Engineer: The target is a CBS domain-containing protein from Ostreococcus: MVPTCRDFMTPARACITATTDDTIESVVHALAYDGVGCVCVLDAGKPVGVVTKADALEWWLEKLPMDCACGAVANKAVIQASPWMTRDEVSAVLMRNRVHHVAVTDRDGVFVGLVSAWDIAREVGRAYELPFWQEFFERVRQPRLRGSRPTRSSAPAA

The starting design is an 83-residue minibinder: SYDRIVRRAQRRLERSAEEIEEESEENGDTAAEAFSAVKEVITEIIAEMAKEFDDEEDFVLAFIDIGYLLGRIRRRIRRRLRR

Predicted structure:
Amino acid sequence: MVPTCRDFMTPARACITATTDDTIESVVHALAYDGVGCVCVLDAGKPVGVVTKADALEWWLEKLPMDCACGAVANKAVIQASPWMTRDEVSAVLMRNRVHHVAVTDRDGVFVGLVSAWDIAREVGRAYELPFWQEFFERVRQPRLRGSRPTRSSAPAA
Amino acid sequence: SYDRIVRRAQRRLERSAEEIEEESEENGDTAAEAFSAVKEVITEIIAEMAKEFDDEEDFVLAFIDIGYLLGRIRRRIRRRLRR
């Protein structure tokens, strides 16, 4: 049986998300401290943006106020996939759009999970039985549980 | 750049795959045997490609790009060497 997004995605409950009313400061905090590659911004459960660390850096360089609502600045078209798309189909989406994350949405457009390029790389290694690369990608990137703080303690860093 | 690095690796893989396919037809190899030889070559090509990236995320995307090509090659080999 060929795996689909349902089999290899990070389910929504394990993702760090934001609503459109959350401040950009809260999104930056999640990116800095919660060990995630992106934050999915939702409007009534539907993805309206995917924010990366590069996006947050751009916000800082533009001197956006930290209390700005993230929905005001996260209005990029979200690259989406269906839960039944295969690895090859999602790979094409990632490559065509040069993105590292794809939001998985159900028939109603509701966010149900996230697929990263790391997830697809693991699937490629598994599917083609490439043991060196299979071991490499299984070791390097693991999904993080919500609320985990993988960085230094709350004590100030010098 | 990303495109230049990936296209170079893709051309290397296609060239090697074509050579393996031709040799396999002459030797009467199965599709599985031919693809196994391609897998050995791709590990080396990917390892060399990885050294050209500074950004780990770009390498991961490049690996996926090569994987997509690998899928096409496997399908072609299965068609070409069908028993």
């Amino acid at each position: 049986m060929v795996p689909t997004c349902r089999d290899f995605m990070t389910p929504a409950r394990a993702c760090i998300t934001a609503t459109t009313d959350d401040t950009i400061e809260s999104v930056v905090h999640a990116l800095a401290y919660d060990g995630v590659g992106c934050v999915c911004v939702l409007d009534a459960g539907k993805p309206v943006g995917v924010v990366t660390k590069a996006d947050a850096l751009e916000w800082w360089l533009e001197k956006l106020p930290m209390d700005c609502a993230c929905g005001a600045v996260a209005n990029k078209a979200v690259i989406q996939a269906s839960p039944w798309m295969t690895r090859d189909e999602v790979s094409a989406v990632l490559m065509r759009n040069r993105v590292h994350h794809v939001a998985v949405t159900d028939r109603d457009g509701v966010f149900v999970g996230l697929v990263s390029a790391w997830d697809i790389a693991r699937e490629v290694g598994r599917a083609y039985e490439l043991p060196f690369w299979q071991e490499f990608f299984e070791r390097v990137r693991q999904p993080r549980l919500r609320g985990s703080r993988p960085t230094r303690s709350s004590a100030p860093a010098a | 750049s990303y495109d230049r690095i990936v296209r170079r690796a893709q051309r290397r893989l296609e060239r090697s795959a074509e050579e393996i396919e031709e040799e396999s037809e002459e030797n009467g190899d199965t599709a599985a045997e031919a693809f196994s030889a391609v897998k050995e070559v791709i590990t080396e090509i990917i390892a060399e490609m990885a050294k050209e990236f500074d950004d780990e995320e770009d390498f991961v995307l490049a690996f996926i790009d090569i994987g997509y090509l690998l899928g096409r090659i496997r399908r072609r080999i299965r068609r070409r060497l069908r028993r």

Where does it sit?

Analyst: Its second and third helices lie against a mostly helical, hydrophobic site that includes the target's Trp118, Tyr128, Phe132, Trp133, Phe136 and Phe137. Its first helix reaches the target's Arg98. The structures and binding outcomes here are all computed, with no measurements behind them. Residues we name above 83 are the target's; the rest are the binder's.

Engineer: Would Thr43 to Asp with Phe63 to Leu change binding?

Analyst: Yes, predicted binding is stronger. In helix 2, Asp43 keeps Phe132 but leaves Trp133. In helix 3, the smaller Leu63 gives up Val124 while still touching Ala121, Trp133 and Phe137. Asp58 gains a hydrogen bond to His100. Neither substitution can be credited alone, and this mutant becomes the working design.

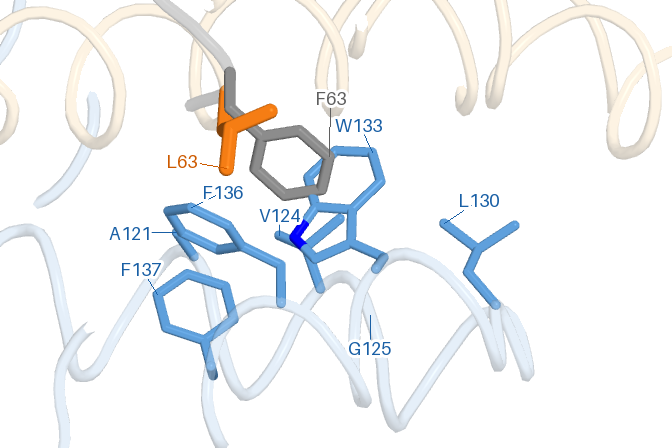
Phe63 to Leu near Ala121, Trp133 and Phe137, with the old side chain gray, the new one orange and target residues blue. In every panel, a dashed line is a polar contact in that particular model; the text goes by what most predictions agree on, which may be fewer bonds.

Engineer: Does Asp55 to Leu with Arg74 to Ile favour binding?

Analyst: The prediction strongly disfavours it. Loop residue 55 loses its faint touch on His100. Ile74, in helix 3, still meets Tyr128, but hydrogen bonds from Lys39 to the Tyr128 backbone and from Glu57 to Trp118 disappear.

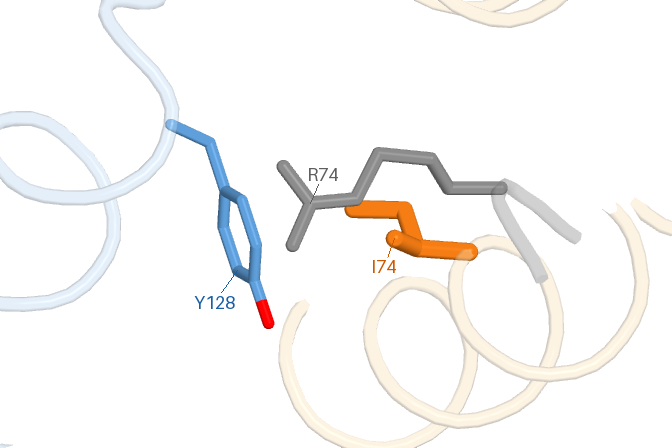
Arg74 to Ile beside Tyr128.

Engineer: What does Leu61 to Phe do to the complex?

Analyst: It weakens it greatly in the model. Leu61, in helix 3, fits among Leu94, Met95, Arg98 and His100. The ring reaches Ala117 but loses Leu94 and Arg98, suggesting a poorer shape for that hollow.

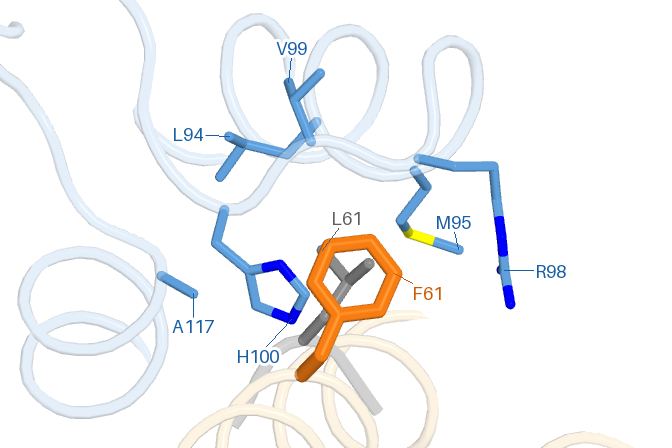
Leu61 to Phe among Leu94, Met95, Arg98 and His100.

Engineer: Does Phe59 to Ile with Leu63 to Tyr improve affinity?

Analyst: No, predicted affinity drops. Ile59, in helix 3, lacks the ring's contact with Phe136. Tyr63 adds Leu130, and Tyr68 gains hydrogen bonds to Asp88 and Ser91, but those from Lys39 to Tyr128 and Glu57 to Trp118 go.

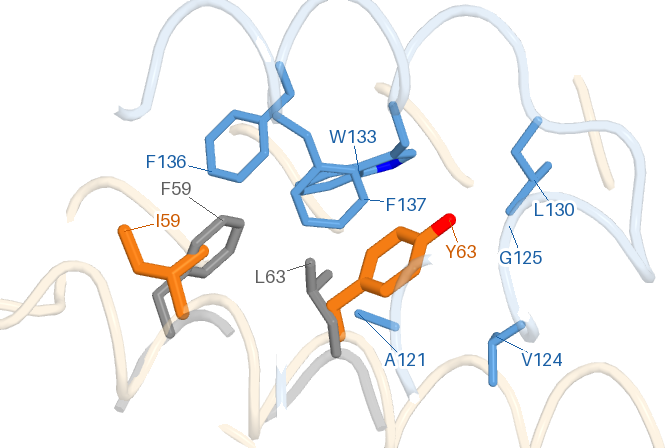
Leu63 to Tyr and Phe59 to Ile near Leu130, Trp133 and Phe136.

Engineer: Is the Glu56 to Asn mutant a stronger binder?

Analyst: Yes, it is predicted to be, and it becomes the working design. This helix 3 position trades Val140 for Trp118 and Phe136, and Glu57 recovers a backbone hydrogen bond to His100. A short, neutral amide probably sits more comfortably against those rings than a carboxylate.

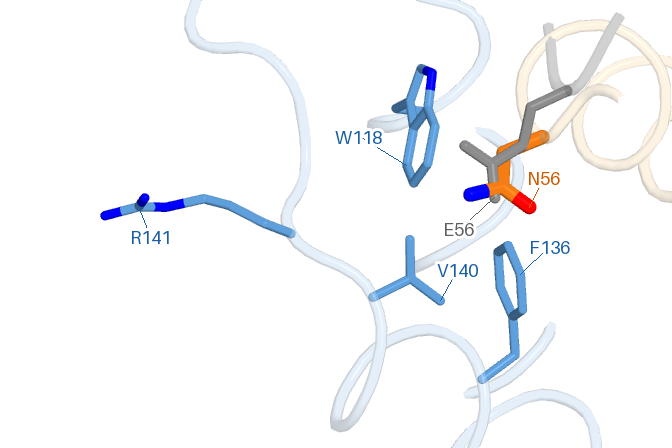
Glu56 to Asn near Trp118, Phe136 and Val140.

Engineer: Should Asp3 to Leu with Leu63 to Tyr go into affinity maturation?

Analyst: No, the pair is expected to undermine binding severely. Leu3 cannot keep helix 1's salt bridge to Arg98. Tyr63 reaches further and hydrogen-bonds to the Pro131 backbone, but loses Phe137, while helix 2 sheds contacts with Leu130, Phe132 and Trp133. Both Tyr63 mutants fare poorly, though each carries another substitution.

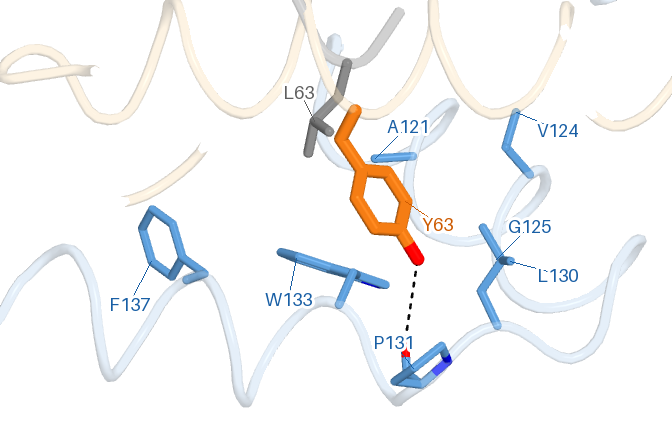
Leu63 to Tyr near Leu130, Pro131, Trp133 and Phe137.

Engineer: Would Ile46 to Gly make any difference?

Analyst: Yes, modelled binding strengthens, so this is now the working design. Ile46, in helix 2, rests on Phe132 and Trp133, which glycine only grazes. However, Asp43 gains Leu130 and a hydrogen bond to the Trp133 backbone, and Lys39 settles against Tyr128. Removing bulk may let the helix sit closer, outweighing glycine's usual cost to helix stability.

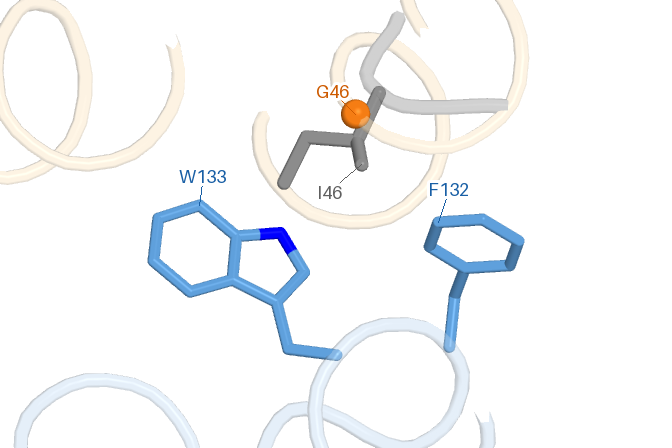
Ile46 to Gly beside Phe132 and Trp133.

Engineer: Is Ile42 to Val with Asp43 to Leu favourable?

Analyst: It is highly unfavourable in the prediction. In helix 2, Val42 swaps Leu130 for Phe132 and keeps Trp133. Leu43 touches only Phe132, losing the aspartate's hydrogen bonds to the Phe132 and Trp133 backbone. The binder shifts, and Ala47 and Ala50 leave Phe132.

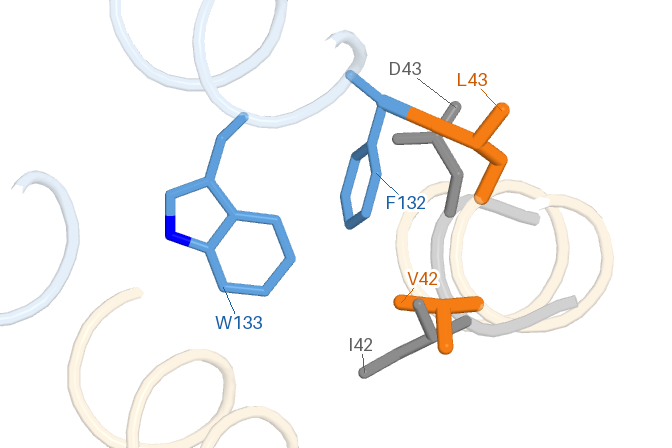
Asp43 to Leu and Ile42 to Val near Phe132 and Trp133, with the old binder laid onto the new pose.

Engineer: How does Val60 to Leu affect the complex?

Analyst: It weakens the computed binding. Val60, in helix 3, nestles among Ala117, Trp118, Phe136 and Phe137. Leucine gains Ala121 but loses Phe136, and both Asn56 and Glu57 come off Trp118. The longer side chain may crowd its neighbours away.

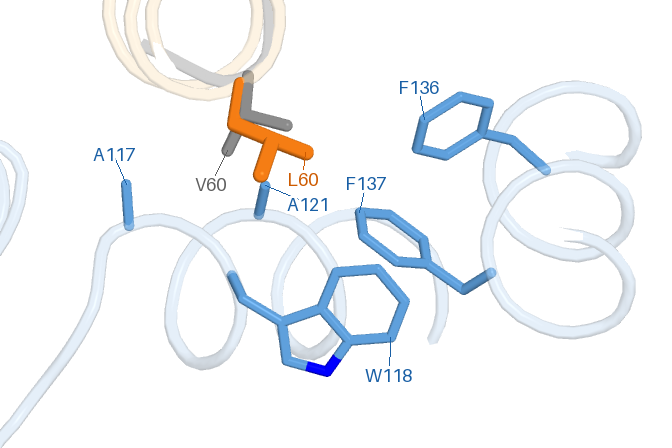
Val60 to Leu among Ala117, Trp118, Ala121, Phe136 and Phe137.

Engineer: Does affinity improve with Tyr2 to Asp?

Analyst: No, it is predicted to fall. Tyr2, in helix 1, lies against Arg98. Aspartate makes no lasting contact despite its complementary charge, and Asp3's salt bridge and Glu57's hold on His100 go too.

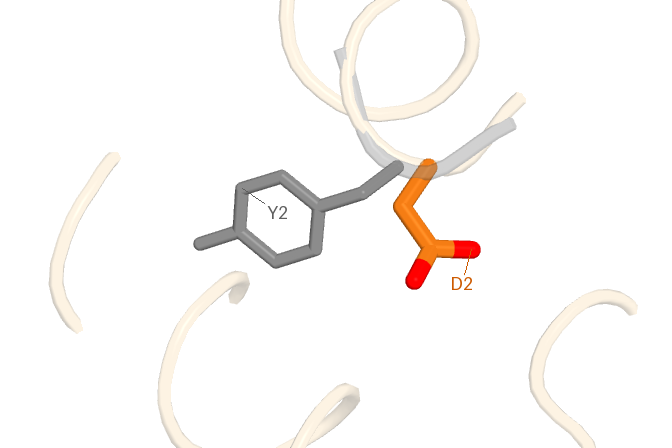
Tyr2 to Asp, with the old binder laid onto the new pose and no target residue near enough to draw.

Engineer: Does Tyr2 to Asn make a stronger binder?

Analyst: No, a weaker one by prediction. Asparagine also loses Arg98, and Leu61 slips off Leu94 and Arg98. Since neutral and acidic replacements both fall short, the broad ring against the arginine is probably what matters.

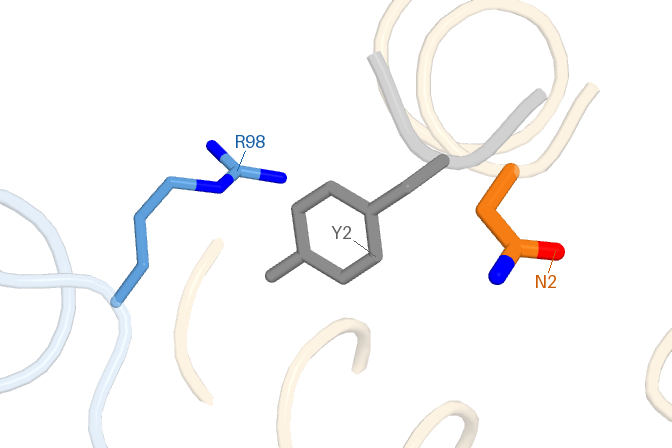
Tyr2 to Asn near Arg98.

Engineer: Is Asp43 to Leu alone worth taking forward?

Analyst: No, expected binding falls sharply. Leucine touches Phe132 and Phe136 but cannot make the hydrogen bonds to the target's backbone. The binder shifts again, with Phe35 and Lys39 leaving Tyr128, and new hydrogen bonds from Tyr68 do not compensate. This substitution could by itself explain the result with Val42.

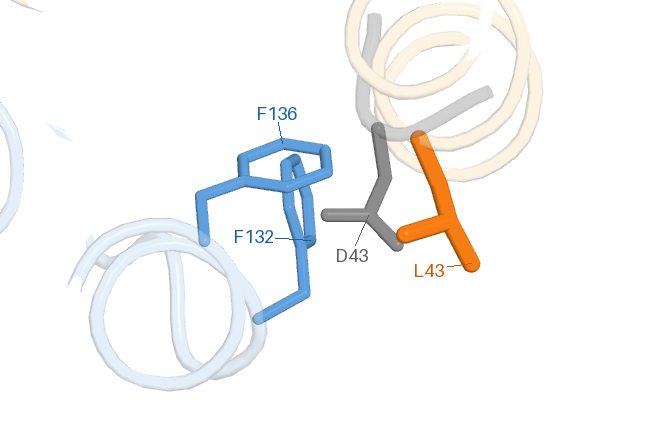
Asp43 to Leu near Phe132 and Phe136, with the old binder laid onto the new pose.

Engineer: Would the Lys39 to Phe mutant bind any differently?

Analyst: Yes, far more weakly in the model. Both side chains reach Tyr128 and Leu130 from helix 2. Phe35 loses Tyr128 and Ile66 loses Trp133, but Arg74 and Arg75 gain polar contacts, so the contacts do not readily explain so large a drop.

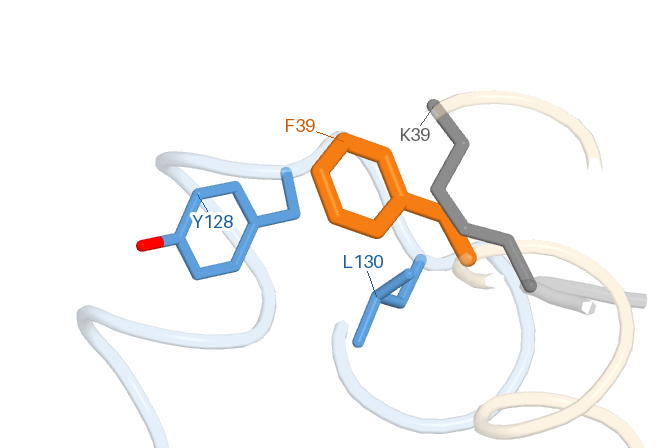
Lys39 to Phe beside Tyr128 and Leu130.

Engineer: Does Asp58 to Tyr with Tyr68 to His help or hinder?

Analyst: It hinders predicted binding. Both lie in helix 3. Position 58 loses its light touch on His100. Tyr68 spans Asp88, Ser91, Ala92 and Met95, whereas the smaller histidine keeps only Ala92. Either could be responsible.

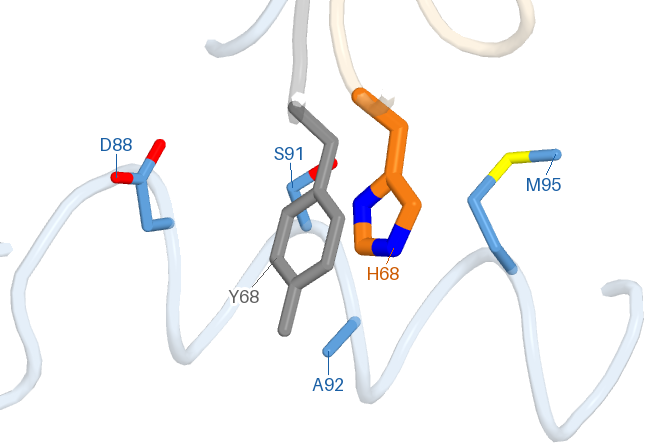
Tyr68 to His near Asp88, Ser91, Ala92 and Met95.

Engineer: What does Asp58 to Glu do to binding strength?

Analyst: It lowers it in the prediction. The charge is unchanged, yet the marginal His100 contact goes, Tyr2 and Asp3 release Arg98, and Glu57 no longer rests on His100. As tyrosine also loses His100, a short side chain may suit this corner.

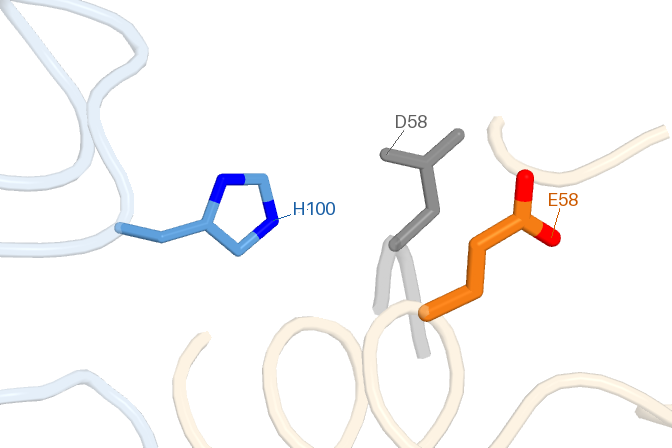
Asp58 to Glu near His100.

Engineer: Do Lys39 to Glu and Val60 to Ile together raise affinity?

Analyst: No, computed affinity drops steeply. Glu39 loses Tyr128 and Leu130, Ile60 loses Phe136 and Phe137, and the binder shifts. Two parts of the interface suffer at once, so the blame cannot be divided.

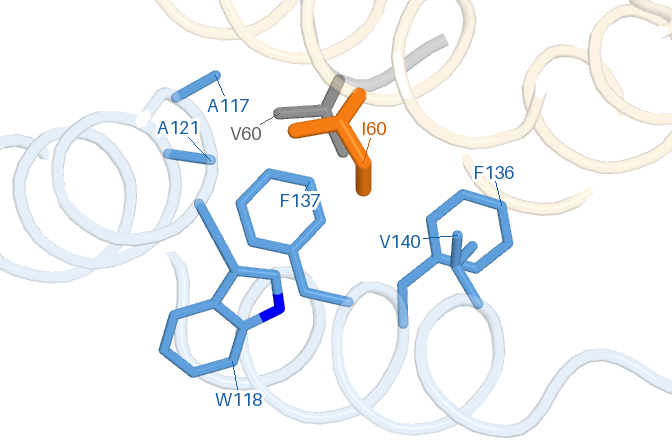
Val60 to Ile near Ala117, Trp118, Phe136 and Phe137.

Engineer: Is the mutant with Leu61 to Arg and Leu63 to Arg stronger?

Analyst: No, it is predicted to be much weaker, and it has no reliable placement on the target, so its contacts are uncertain. Leu61 normally meets Leu94, Arg98 and His100, and Leu63 meets Trp133 and Phe137. Burying positive charges there, one beside Arg98, is plausibly costly.

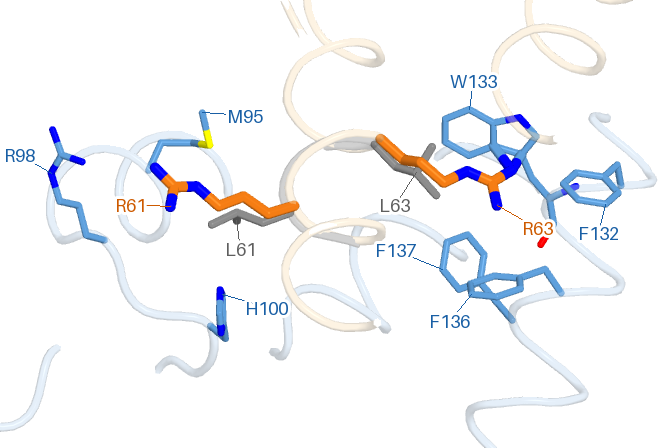
Leu61 to Arg and Leu63 to Arg, drawn with Arg98, His100, Trp133 and Phe137.

Engineer: Should Phe59 to Leu be carried forward?

Analyst: No, it is expected to reduce binding. Phe59 bridges Phe132 and Phe136, while leucine keeps only Phe136, which Val60 then loses. Together with the Ile59 mutant, this suggests the position benefits from a ring.

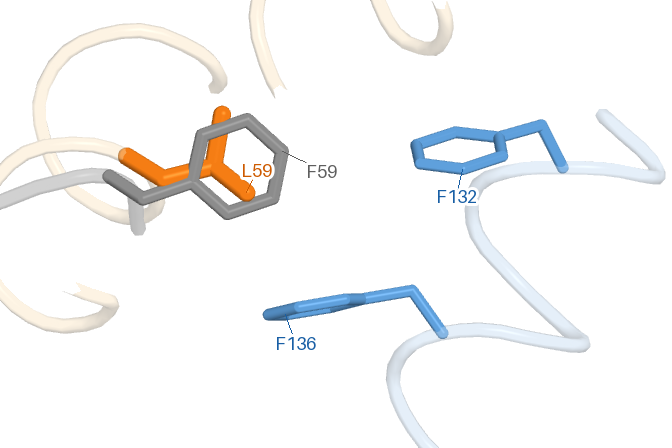
Phe59 to Leu beside Phe132 and Phe136.

Engineer: Which design comes out best overall?

Analyst: The one carrying Thr43 to Asp, Ile46 to Gly, Glu56 to Asn and Phe63 to Leu. It is predicted to bind far better than the start, with a confidently modelled interface: SYDRIVRRAQRRLERSAEEIEEESEENGDTAAEAFSAVKEVIDEIGAEMAKEFDDNEDFVLALIDIGYLLGRIRRRIRRRLRR

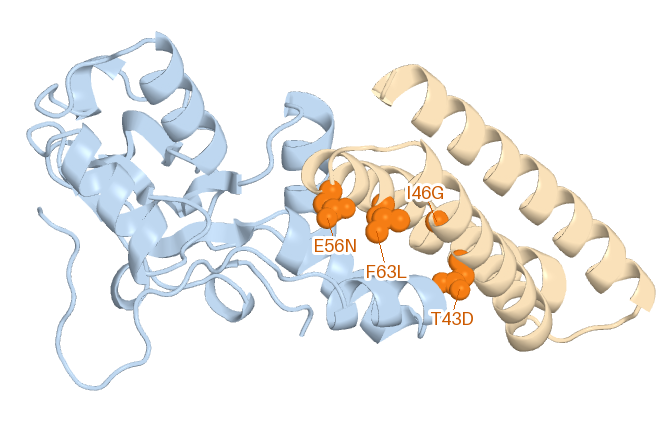
The whole final complex, with the target pale blue, the binder pale orange and side chains that differ from the start as orange spheres.

Engineer: So what does this target want from a binder?

Analyst: The predictions favour a closely fitted hydrophobic core on helix 3: aromatic Phe59, compact Val60, and leucines at 61 and 63, with Ile64 and Tyr68 covering the patch around Met95. Beside Trp118 they favour a short, neutral Asn56. On helix 2 they favour Asp43 hydrogen-bonding to the Phe132 and Trp133 backbone, glycine leaving room at 46, and Lys39 along Tyr128 and Leu130. At the edge, Tyr2 and Asp3 hold Arg98, with a short Asp58 near His100.

They argue against extra bulk at 58, 60 or 61, positive charge in the core, losing the rings at 2 or 59, and hydrophobic replacements for Lys39 or Asp43. Even on this aromatic surface, fit and well-placed polar groups appear to count for more than added hydrophobicity.